# Fitting an antibody to a cold shock domain

The starting design is an antibody Fv set against a cold shock domain-containing protein from a Chloroflexota bacterium.

Target: MLLVSPRSATMLRVVNLPSRTDRATCRSLFGKRLEVPVTTGTIKKVVADRGFGFIAAEDAKEYFFHRGGLDSSLDFDRLTGGERVEFEIEASAKGPRANRVRSA

Starting design: VH: EVQLVESGGGLIQPGGSLRLSCVVSGFTISKREMSWIRQAPGKGLEWVSVIFSDDDTYYADSVKGRFTISRDSSQNTLYLQMNSLRAEDTAVYYCARENYKGIAWGQGTLVTVSS VL: DIQMTQSPSPLSASVGDRVTITCQASQDLYGSRNWYQQKPGKAPKLLIHDATTLQAGVPSRFSGSGSGTDFTFTISSLQPEDIATYYCQQLDYLHSTFGGGTKVEIK

The predicted pose of the binder on its target:
Amino acid sequence: MLLVSPRSATMLRVVNLPSRTDRATCRSLFGKRLEVPVTTGTIKKVVADRGFGFIAAEDAKEYFFHRGGLDSSLDFDRLTGGERVEFEIEASAKGPRANRVRSA
Amino acid sequence: EVQLVESGGGLIQPGGSLRLSCVVSGFTISKREMSWIRQAPGKGLEWVSVIFSDDDTYYADSVKGRFTISRDSSQNTLYLQMNSLRAEDTAVYYCARENYKGIAWGQGTLVTVSS
Amino acid sequence: DIQMTQSPSPLSASVGDRVTITCQASQDLYGSRNWYQQKPGKAPKLLIHDATTLQAGVPSRFSGSGSGTDFTFTISSLQPEDIATYYCQQLDYLHSTFGGGTKVEIK
Repeated sequence: MLLVSPRSATMLRVVNLPSRTDRATCRSLFGKRLEVPVTTGTIKKVVADRGFGFIAAEDAKEYFFHRGGLDSSLDFDRLTGGERVEFEIEASAKGPRANRVRSA
Repeated sequence: EVQLVESGGGLIQPGGSLRLSCVVSGFTISKREMSWIRQAPGKGLEWVSVIFSDDDTYYADSVKGRFTISRDSSQNTLYLQMNSLRAEDTAVYYCARENYKGIAWGQGTLVTVSS
Repeated sequence: DIQMTQSPSPLSASVGDRVTITCQASQDLYGSRNWYQQKPGKAPKLLIHDATTLQAGVPSRFSGSGSGTDFTFTISSLQPEDIATYYCQQLDYLHSTFGGGTKVEIK
């Protein structure tokens, strides 16, 4: 039924669960890289003096981001809230985090 | 020049109330993250409370339910209402703007809670 | 809450010694790690922000390093005016937390 690329990942013979793909993505032994989960959202809150903020994502979750997790397409000092962004979901002991946050 | 000037400290009996004020010049506190930090005599620094730009507030467990942080943007003044004071609340209280590139501190106001 | 464990708690050293103070966070930090100097009767003075960046006017004998949960503050050659208590702080989360402090004394 499904077409599988000859380059399918072998370290992660994993069926993706609805909430995330958190196992460290490994390079495929047979084919395509498994991709880190990516989603989109809108910057909801910027705590300017603290260098962090929060994203209201399209999956109805709120994601923490730190200024060090922004891609070069964004300048933390120019964020005000309402910016459309795309980001990678990162596992964290304190809850969901966004990394590689970029303009969408 | 940035200045933060705390006032309202003094000697109070346990169970009493005080309101601390912090008058700010050099920046506008509306829509800013402002904090209170305290230091008991001979002890370390302890975060007490923060008010965020959207007016969300957070408190240390040791003061939760007794202290209230607020601000008056028209007077550029931060407040800490302290109720049900205890001896362990004795400290110098600092008003602060905590910034990841640097922090502005006031000089502090002493609160002494003693019979 | 993120706990900040600072060591050594008291520290005695001679003038000219290299002094190292360590701070350990209970969870990984991104980079908002500050170091303060406090002299008796004075408010704390920020020396280093973001783990490694010296504040303007701070002597170059002061430095910071580290990442993740562990970071250090170093005085390369202790001077008499460096007698003070030093605090680490994190600001990566909703509220800040401070280490317990390290009193540096000249022996």

Numbering runs sequentially along each chain. The heavy-chain binding loops (CDRs) lie along target Lys45 to Gly51 and reach Asp77, while the light-chain loops meet target Arg50, Arg67, Lys94 and Arg97. Nothing here has been made or assayed; all structures and binding effects are predictions. Each variant is built from, and compared with, the best design so far, called the template.

## Around target Val47 and Arg50

What does combining heavy-chain Glu33 to Asp and Ser35 to His with light-chain Leu91 to Ala and Leu94 to Val do to predicted binding? Glu33 rests on target Val47 near Asp49, Ser35 grazes target Arg50, and both leucines contact that arginine. Predicted binding weakens, and no reliable pose emerges. Shortening three contacting side chains may loosen the fit.

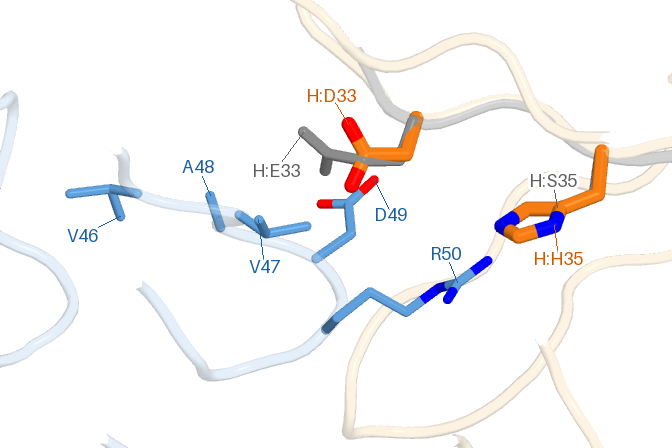
Heavy-chain Glu33 to Asp and Ser35 to His, overlaid near target Val47 to Arg50, with old side chains gray, new ones orange and target residues blue. Dashes in these pictures mark polar contacts in a single prediction; a bond that most other predictions lack is treated as absent in the text.

Would heavy-chain Glu33 to Lys and Phe52 to Leu, with light-chain Gly31 to Leu and Ser32 to Ala, hurt the modelled grip? The heavy-chain pair touches target Val47, Gly31 skims target His66, and Ser32 hydrogen-bonds to target Arg67. Yes, binding is predicted to weaken, and the pose is uncertain. Alanine cannot make serine's side-chain bond, one possible cause among several.

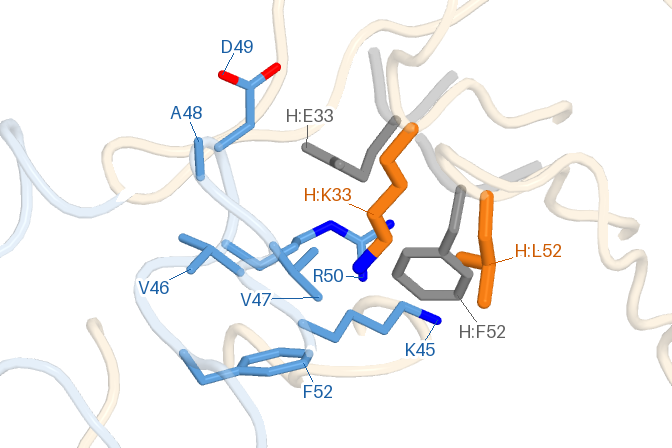
Heavy-chain Glu33 to Lys and Phe52 to Leu, overlaid near target Val47, Asp49 and Arg50.

## Between target Asp49 and Arg67

Is heavy-chain Arg97 to Lys with light-chain Asp50 to Leu predicted to bind less or more avidly than the template? The original residues form salt bridges with target Asp49 and Arg67, respectively. Less avidly, by prediction, with no dependable placement. Lysine keeps the charge, but leucine cannot pair with an arginine, which may matter.

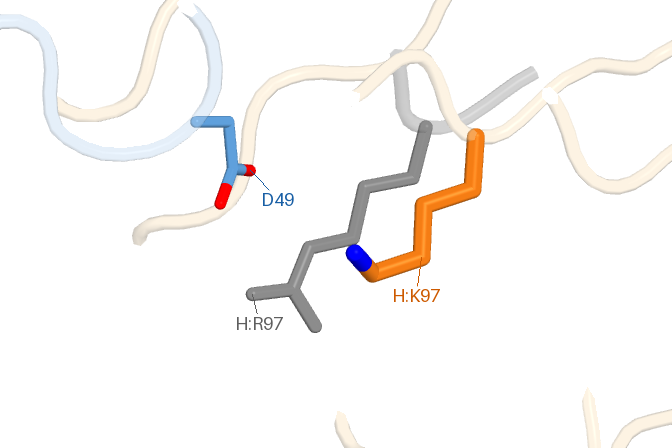
Heavy-chain Arg97 to Lys beside target Asp49.

What do heavy-chain Arg97 to Leu and Tyr100 to Glu do? Arg97 pairs with target Asp49. Tyr100 bonds to that residue's backbone, lies against target Arg50, Gly51 and Arg67, and hydrogen-bonds to target Asp77. The mutations weaken modelled binding and leave the pose unresolved. Losing a positive charge and adding a negative one plausibly suits these aspartates poorly.

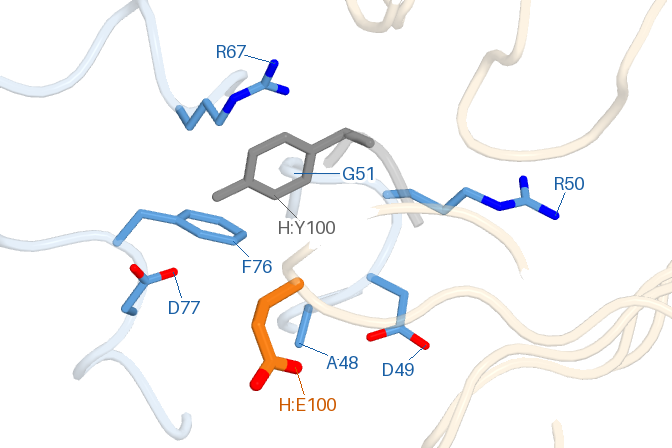
Heavy-chain Tyr100 to Glu, overlaid near target Asp49, Arg67 and Asp77.

Would heavy-chain Tyr100 to Phe with light-chain Tyr93 to His hurt the modelled grip? Tyr100 offers its hydroxyl to target Asp77, and Tyr93 leans on target Lys94. No, predicted binding holds about steady, and the template stays. Phe100 keeps the backbone bond and packing without the Asp77 bond, while His93 meets target Phe52. The hydroxyl appears dispensable here.

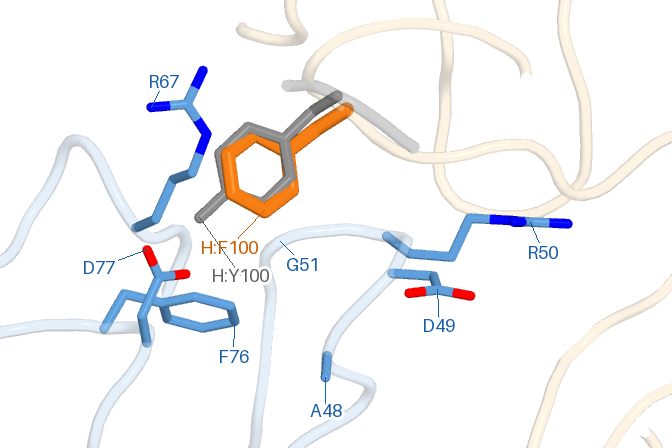
Heavy-chain Tyr100 to Phe, overlaid near target Asp49, Arg67 and Asp77.

Is heavy-chain Ser35 to Asn with light-chain Gly31 to Tyr expected to bind less or more avidly? The original residues only brush target Arg50 and His66, respectively. Less avidly, the prediction suggests, and without a trustworthy pose. Either larger side chain might crowd the interface.

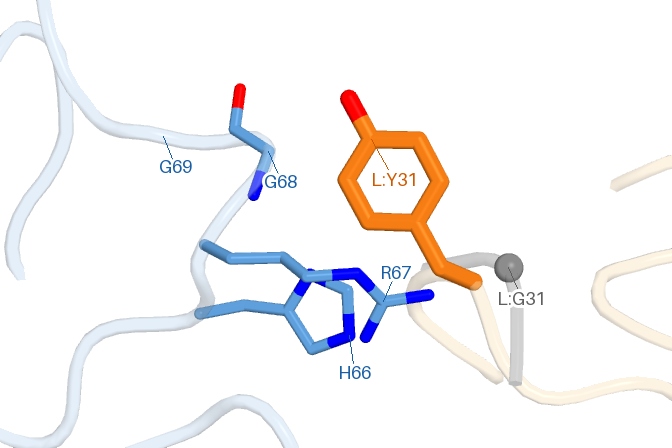
Light-chain Gly31 to Tyr, overlaid near target His66 to Gly69.

What do heavy-chain Tyr100 to Lys and light-chain Gly31 to Asp do? Tyr100 spans target Asp49, Arg67 and Asp77, while Gly31 hardly reaches target His66. The mutations greatly strengthen predicted binding, and this variant becomes the template.

Lys100 keeps the backbone bond to target Asp49 but sits near the like-charged Arg67, and Asp31 only grazes target His66 and Arg67. Light-chain Tyr30 gains packing on target Gly68 and light-chain Leu91 a backbone bond to target Arg50, though light-chain Asp50 loses its salt bridge. The mutated residues' own contacts do not explain so large a gain.

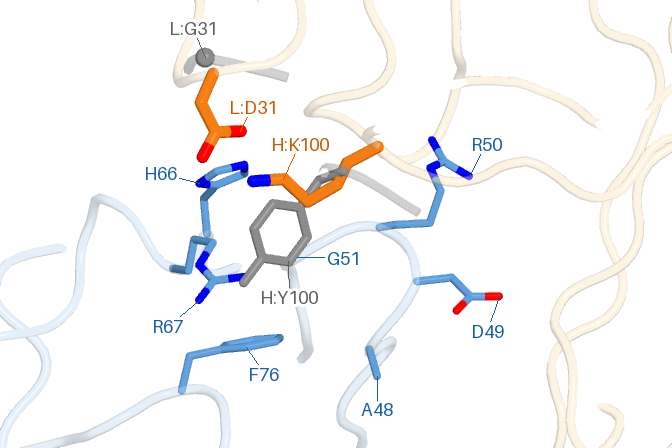
Heavy-chain Tyr100 to Lys and light-chain Gly31 to Asp near target Asp49, His66 and Arg67.

## Around target His66

Would heavy-chain Phe52 to Leu and Glu98 to Ser, with light-chain Asp31 to Leu and Asp92 to Ser, hurt the modelled grip? Phe52 covers target Lys45 and Val47, Glu98 pairs with target Arg50, Asp31 skirts target His66 and Arg67, and Asp92 hydrogen-bonds to that histidine. Yes, expected binding falls sharply, with no credible pose. Removing three acids from a surface facing arginines is a likely cost.

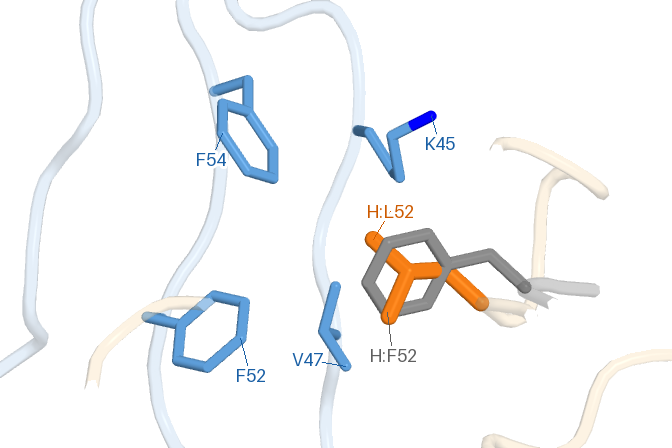
Heavy-chain Phe52 to Leu, overlaid near target Lys45, Val47 and Phe52.

Is light-chain Tyr30 to Glu with Ser96 to Thr predicted to bind less or more avidly? Tyr30 lies against target His66 and Gly68, and Ser96 just reaches target Arg50. Far less avidly, by prediction, and its placement is unclear. Glutamate probably cannot replace a flat ring against the exposed backbone at a glycine.

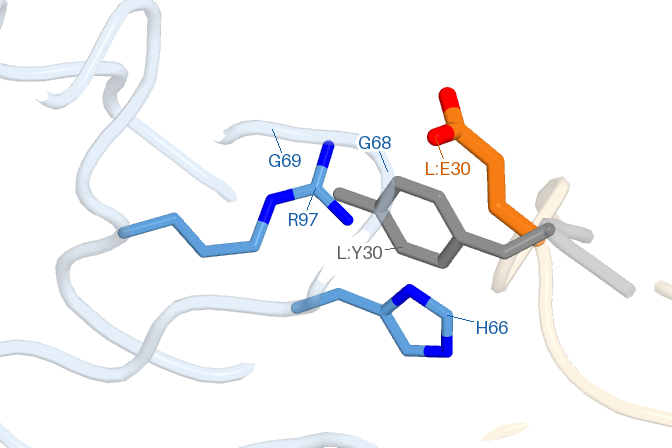
Light-chain Tyr30 to Glu, overlaid near target His66, Gly68 and Gly69.

What do heavy-chain Ser53 to Tyr and light-chain Asp92 to Tyr do? Ser53 has no lasting target contact, whereas Asp92 touches and hydrogen-bonds to target His66. The mutations greatly weaken computed binding, and no convincing pose remains. Losing the histidine's short polar partner may contribute, as may the added bulk.

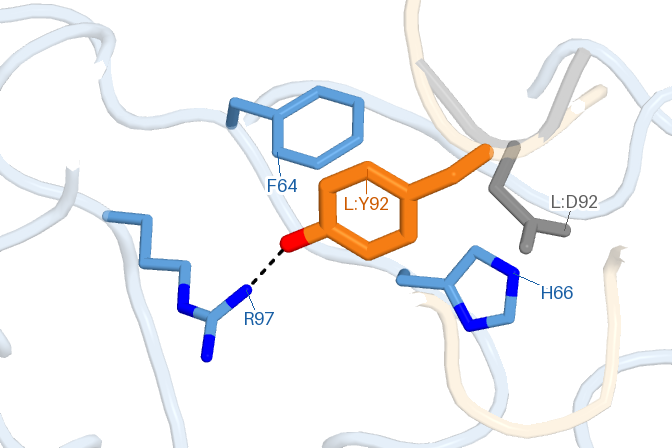
Light-chain Asp92 to Tyr near target Phe64, His66 and Arg97.

Would heavy-chain Lys100 to Tyr with light-chain Tyr30 to Ser hurt the modelled grip? Lys100 holds the backbone of target Asp49, and Tyr30 covers target His66 and Gly68. Yes, predicted binding drops steeply, without a settled pose. The missing light-chain ring is again a suspect, but so is the reversion at heavy-chain position 100.

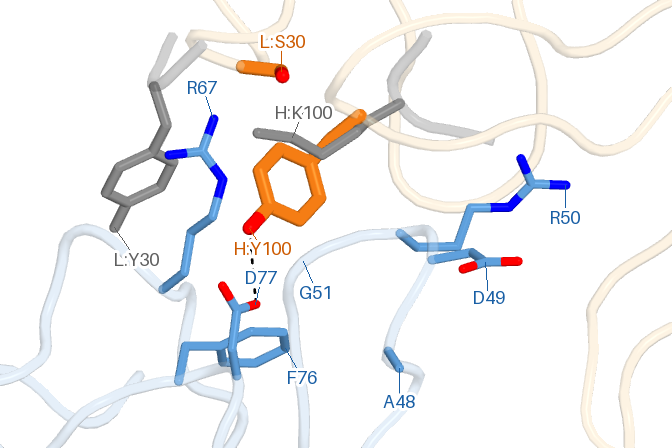
Heavy-chain Lys100 to Tyr and light-chain Tyr30 to Ser, with target Asp49, Arg67 and Asp77.

## The third light-chain loop and the target's strands

Is heavy-chain Arg32 to Lys, with light-chain Leu91 to Arg, Leu94 to Pro and His95 to Glu, expected to bind less or more avidly? Arg32 brushes target Asp49, Leu91 contacts target Arg50, Leu94 rests on target Phe54, and His95 has no steady partner. More avidly, according to the prediction, so all four mutations enter the template.

Pro94 settles against target Phe52 and Phe64, and Glu95 forms a salt bridge with target Lys94. Arg91 keeps the backbone bond and packing on target Arg50 despite their like charges, and Lys32 makes no steady contact. Heavy-chain Glu33 now pairs with target Arg50, while heavy-chain Arg97 loses its salt bridge. Proline's fit against aromatic rings and the new charge pairs may together explain the gain.

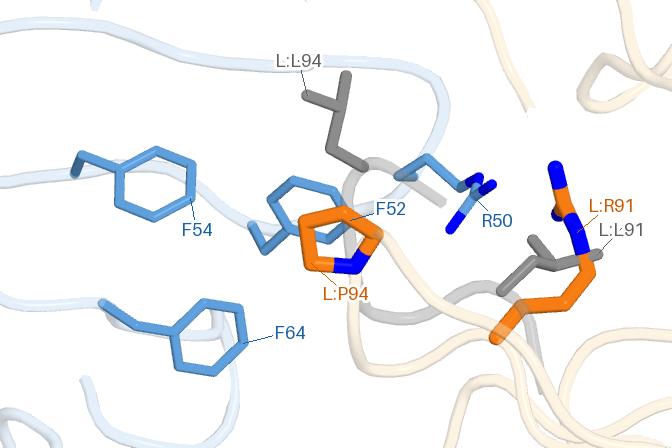
Light-chain Leu94 to Pro and Leu91 to Arg near target Arg50, Phe52 and Phe64.

What do light-chain Asp50 to Glu, Arg91 to Lys, Asp92 to Glu and Tyr93 to His do? In this template Asp50 again pairs with target Arg67, and Arg91 and Asp92 touch target Arg50 and His66. Tyr93 contacts target Arg50, Phe64 and Lys94 and hydrogen-bonds to target Arg97. Predicted binding becomes much weaker. Lys91 and Glu92 keep their contacts, but Glu50 loses its partner and His93 loses the Arg97 bond. Side-chain reach seems to matter even when charge is preserved.

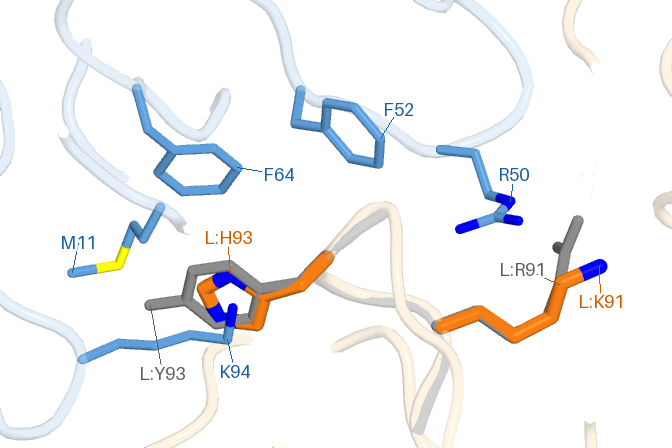
Light-chain Tyr93 to His and Arg91 to Lys, overlaid near target Arg50, Phe64 and Lys94.

Would light-chain Asp31 to Asn with Tyr93 to Ile hurt the modelled grip? Asp31 now forms a salt bridge with target Arg67, and Tyr93 reaches target Arg50, Phe64, Lys94 and Arg97. Yes, computed binding is far weaker. The pose shifts, Asn31 bonds instead to target His66 and the Arg50 backbone, and Ile93 retains only its backbone bond to Arg50. The lost charge and lost ring could both contribute.

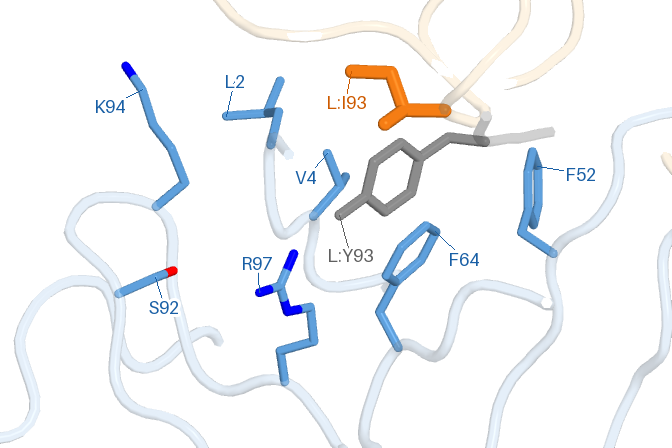
Light-chain Tyr93 to Ile near target Phe64, Lys94 and Arg97.

## The flanks of the interface

Is heavy-chain Glu33 to Val with Phe52 to Leu predicted to bind less or more avidly? Glu33 pairs with target Arg50 but lies near the like-charged Asp49, and Phe52 touches target Val47, Arg50 and Phe52. More avidly, by prediction, and this variant becomes the template.

Val33 packs against target Asp49 and Arg50, while Leu52 keeps target Val47 and Phe52. Heavy-chain Glu98 now pairs with target Arg50. Valine may relieve repulsion while supplying nonpolar contact. Leu52 also appears in two earlier variants with weaker predicted binding, so its value may depend on its companions.

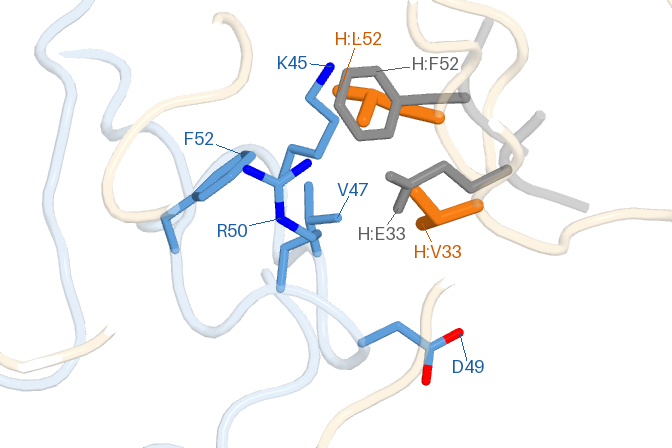
Heavy-chain Phe52 to Leu and Glu33 to Val near target Val47, Asp49 and Arg50.

What do heavy-chain Lys100 to Tyr and light-chain Asp92 to Phe do? Lys100 holds target Asp49 and now forms a salt bridge with target Asp77, while Asp92 hydrogen-bonds to target His66. The mutations weaken predicted binding. Tyr100 keeps the backbone bond and packs on target Asp49, Gly51 and Arg67, and Phe92 touches target Phe64, His66 and Arg97. The extra packing apparently fails to repay the lost salt bridge and hydrogen bond.

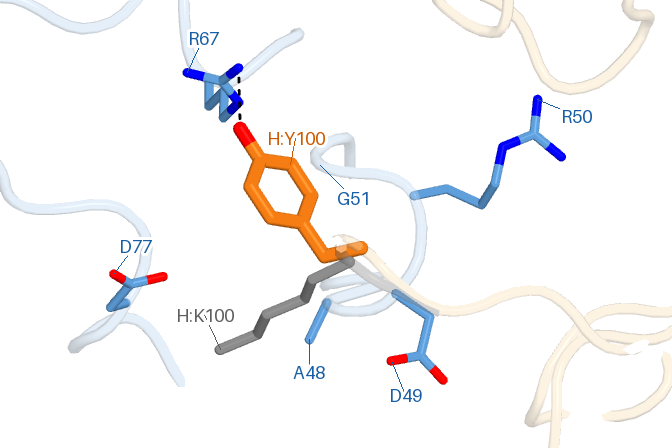
Heavy-chain Lys100 to Tyr near target Asp49, Arg67 and Asp77.

Would light-chain Gln27 to Val with Ser96 to Tyr hurt the modelled grip? Gln27 touches target Ala93 and hydrogen-bonds to the backbone there and at Lys94, while Ser96 grazes target Arg50. Yes, binding is expected to weaken. Val27 keeps only the packing, and Tyr96 still scarcely meets the target. The lost hydrogen bonds are the likeliest cause.

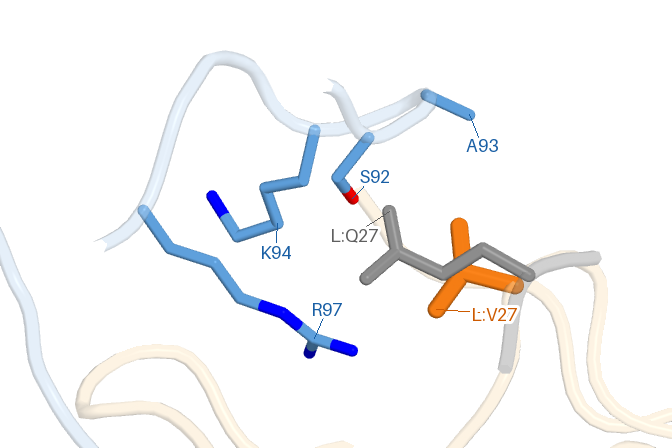
Light-chain Gln27 to Val near target Ala93 and Lys94.

## What the target wants

The best design carries heavy-chain Lys32, Val33, Leu52 and Lys100 with light-chain Asp31, Arg91, Pro94 and Glu95. It is predicted to bind far better than the start, with a confidently modelled interface.

Final design: VH: EVQLVESGGGLIQPGGSLRLSCVVSGFTISKKVMSWIRQAPGKGLEWVSVILSDDDTYYADSVKGRFTISRDSSQNTLYLQMNSLRAEDTAVYYCARENKKGIAWGQGTLVTVSS VL: DIQMTQSPSPLSASVGDRVTITCQASQDLYDSRNWYQQKPGKAPKLLIHDATTLQAGVPSRFSGSGSGTDFTFTISSLQPEDIATYYCQQRDYPESTFGGGTKVEIK

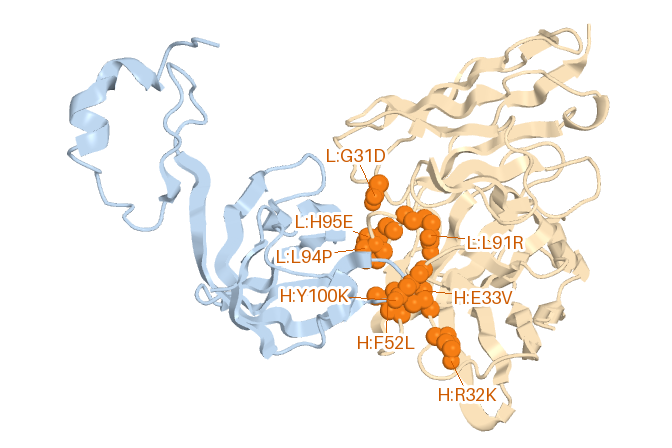
The final complex, with the target pale blue, the binder pale orange and side chains differing from the start as orange spheres.

Because the mutations here always come in groups, single-position preferences are inferences. The predictions favor acids facing the target's positive charges: heavy-chain Asp54 and Asp56 at Lys45, heavy-chain Glu98 at Arg50, light-chain Asp31 and Asp50 at Arg67, and light-chain Glu95 at Lys94. Heavy-chain Lys100 supplies the opposite charge for target Asp77 while gripping the Asp49 backbone.

They also favor compact nonpolar residues at heavy-chain 33 and 52 and light-chain 94, against target Val47 to Phe52 and Phe64. Light-chain Tyr30 and Tyr93 combine broad packing with hydrogen bonds to target Arg97, while light-chain Asp92 and Gln27 bond to target His66 and the Ala93 to Lys94 backbone.

The predictions discourage removing those light-chain rings, putting bulky residues at light-chain 31 or 92, and trading well-placed charges or hydrogen bonds for packing alone.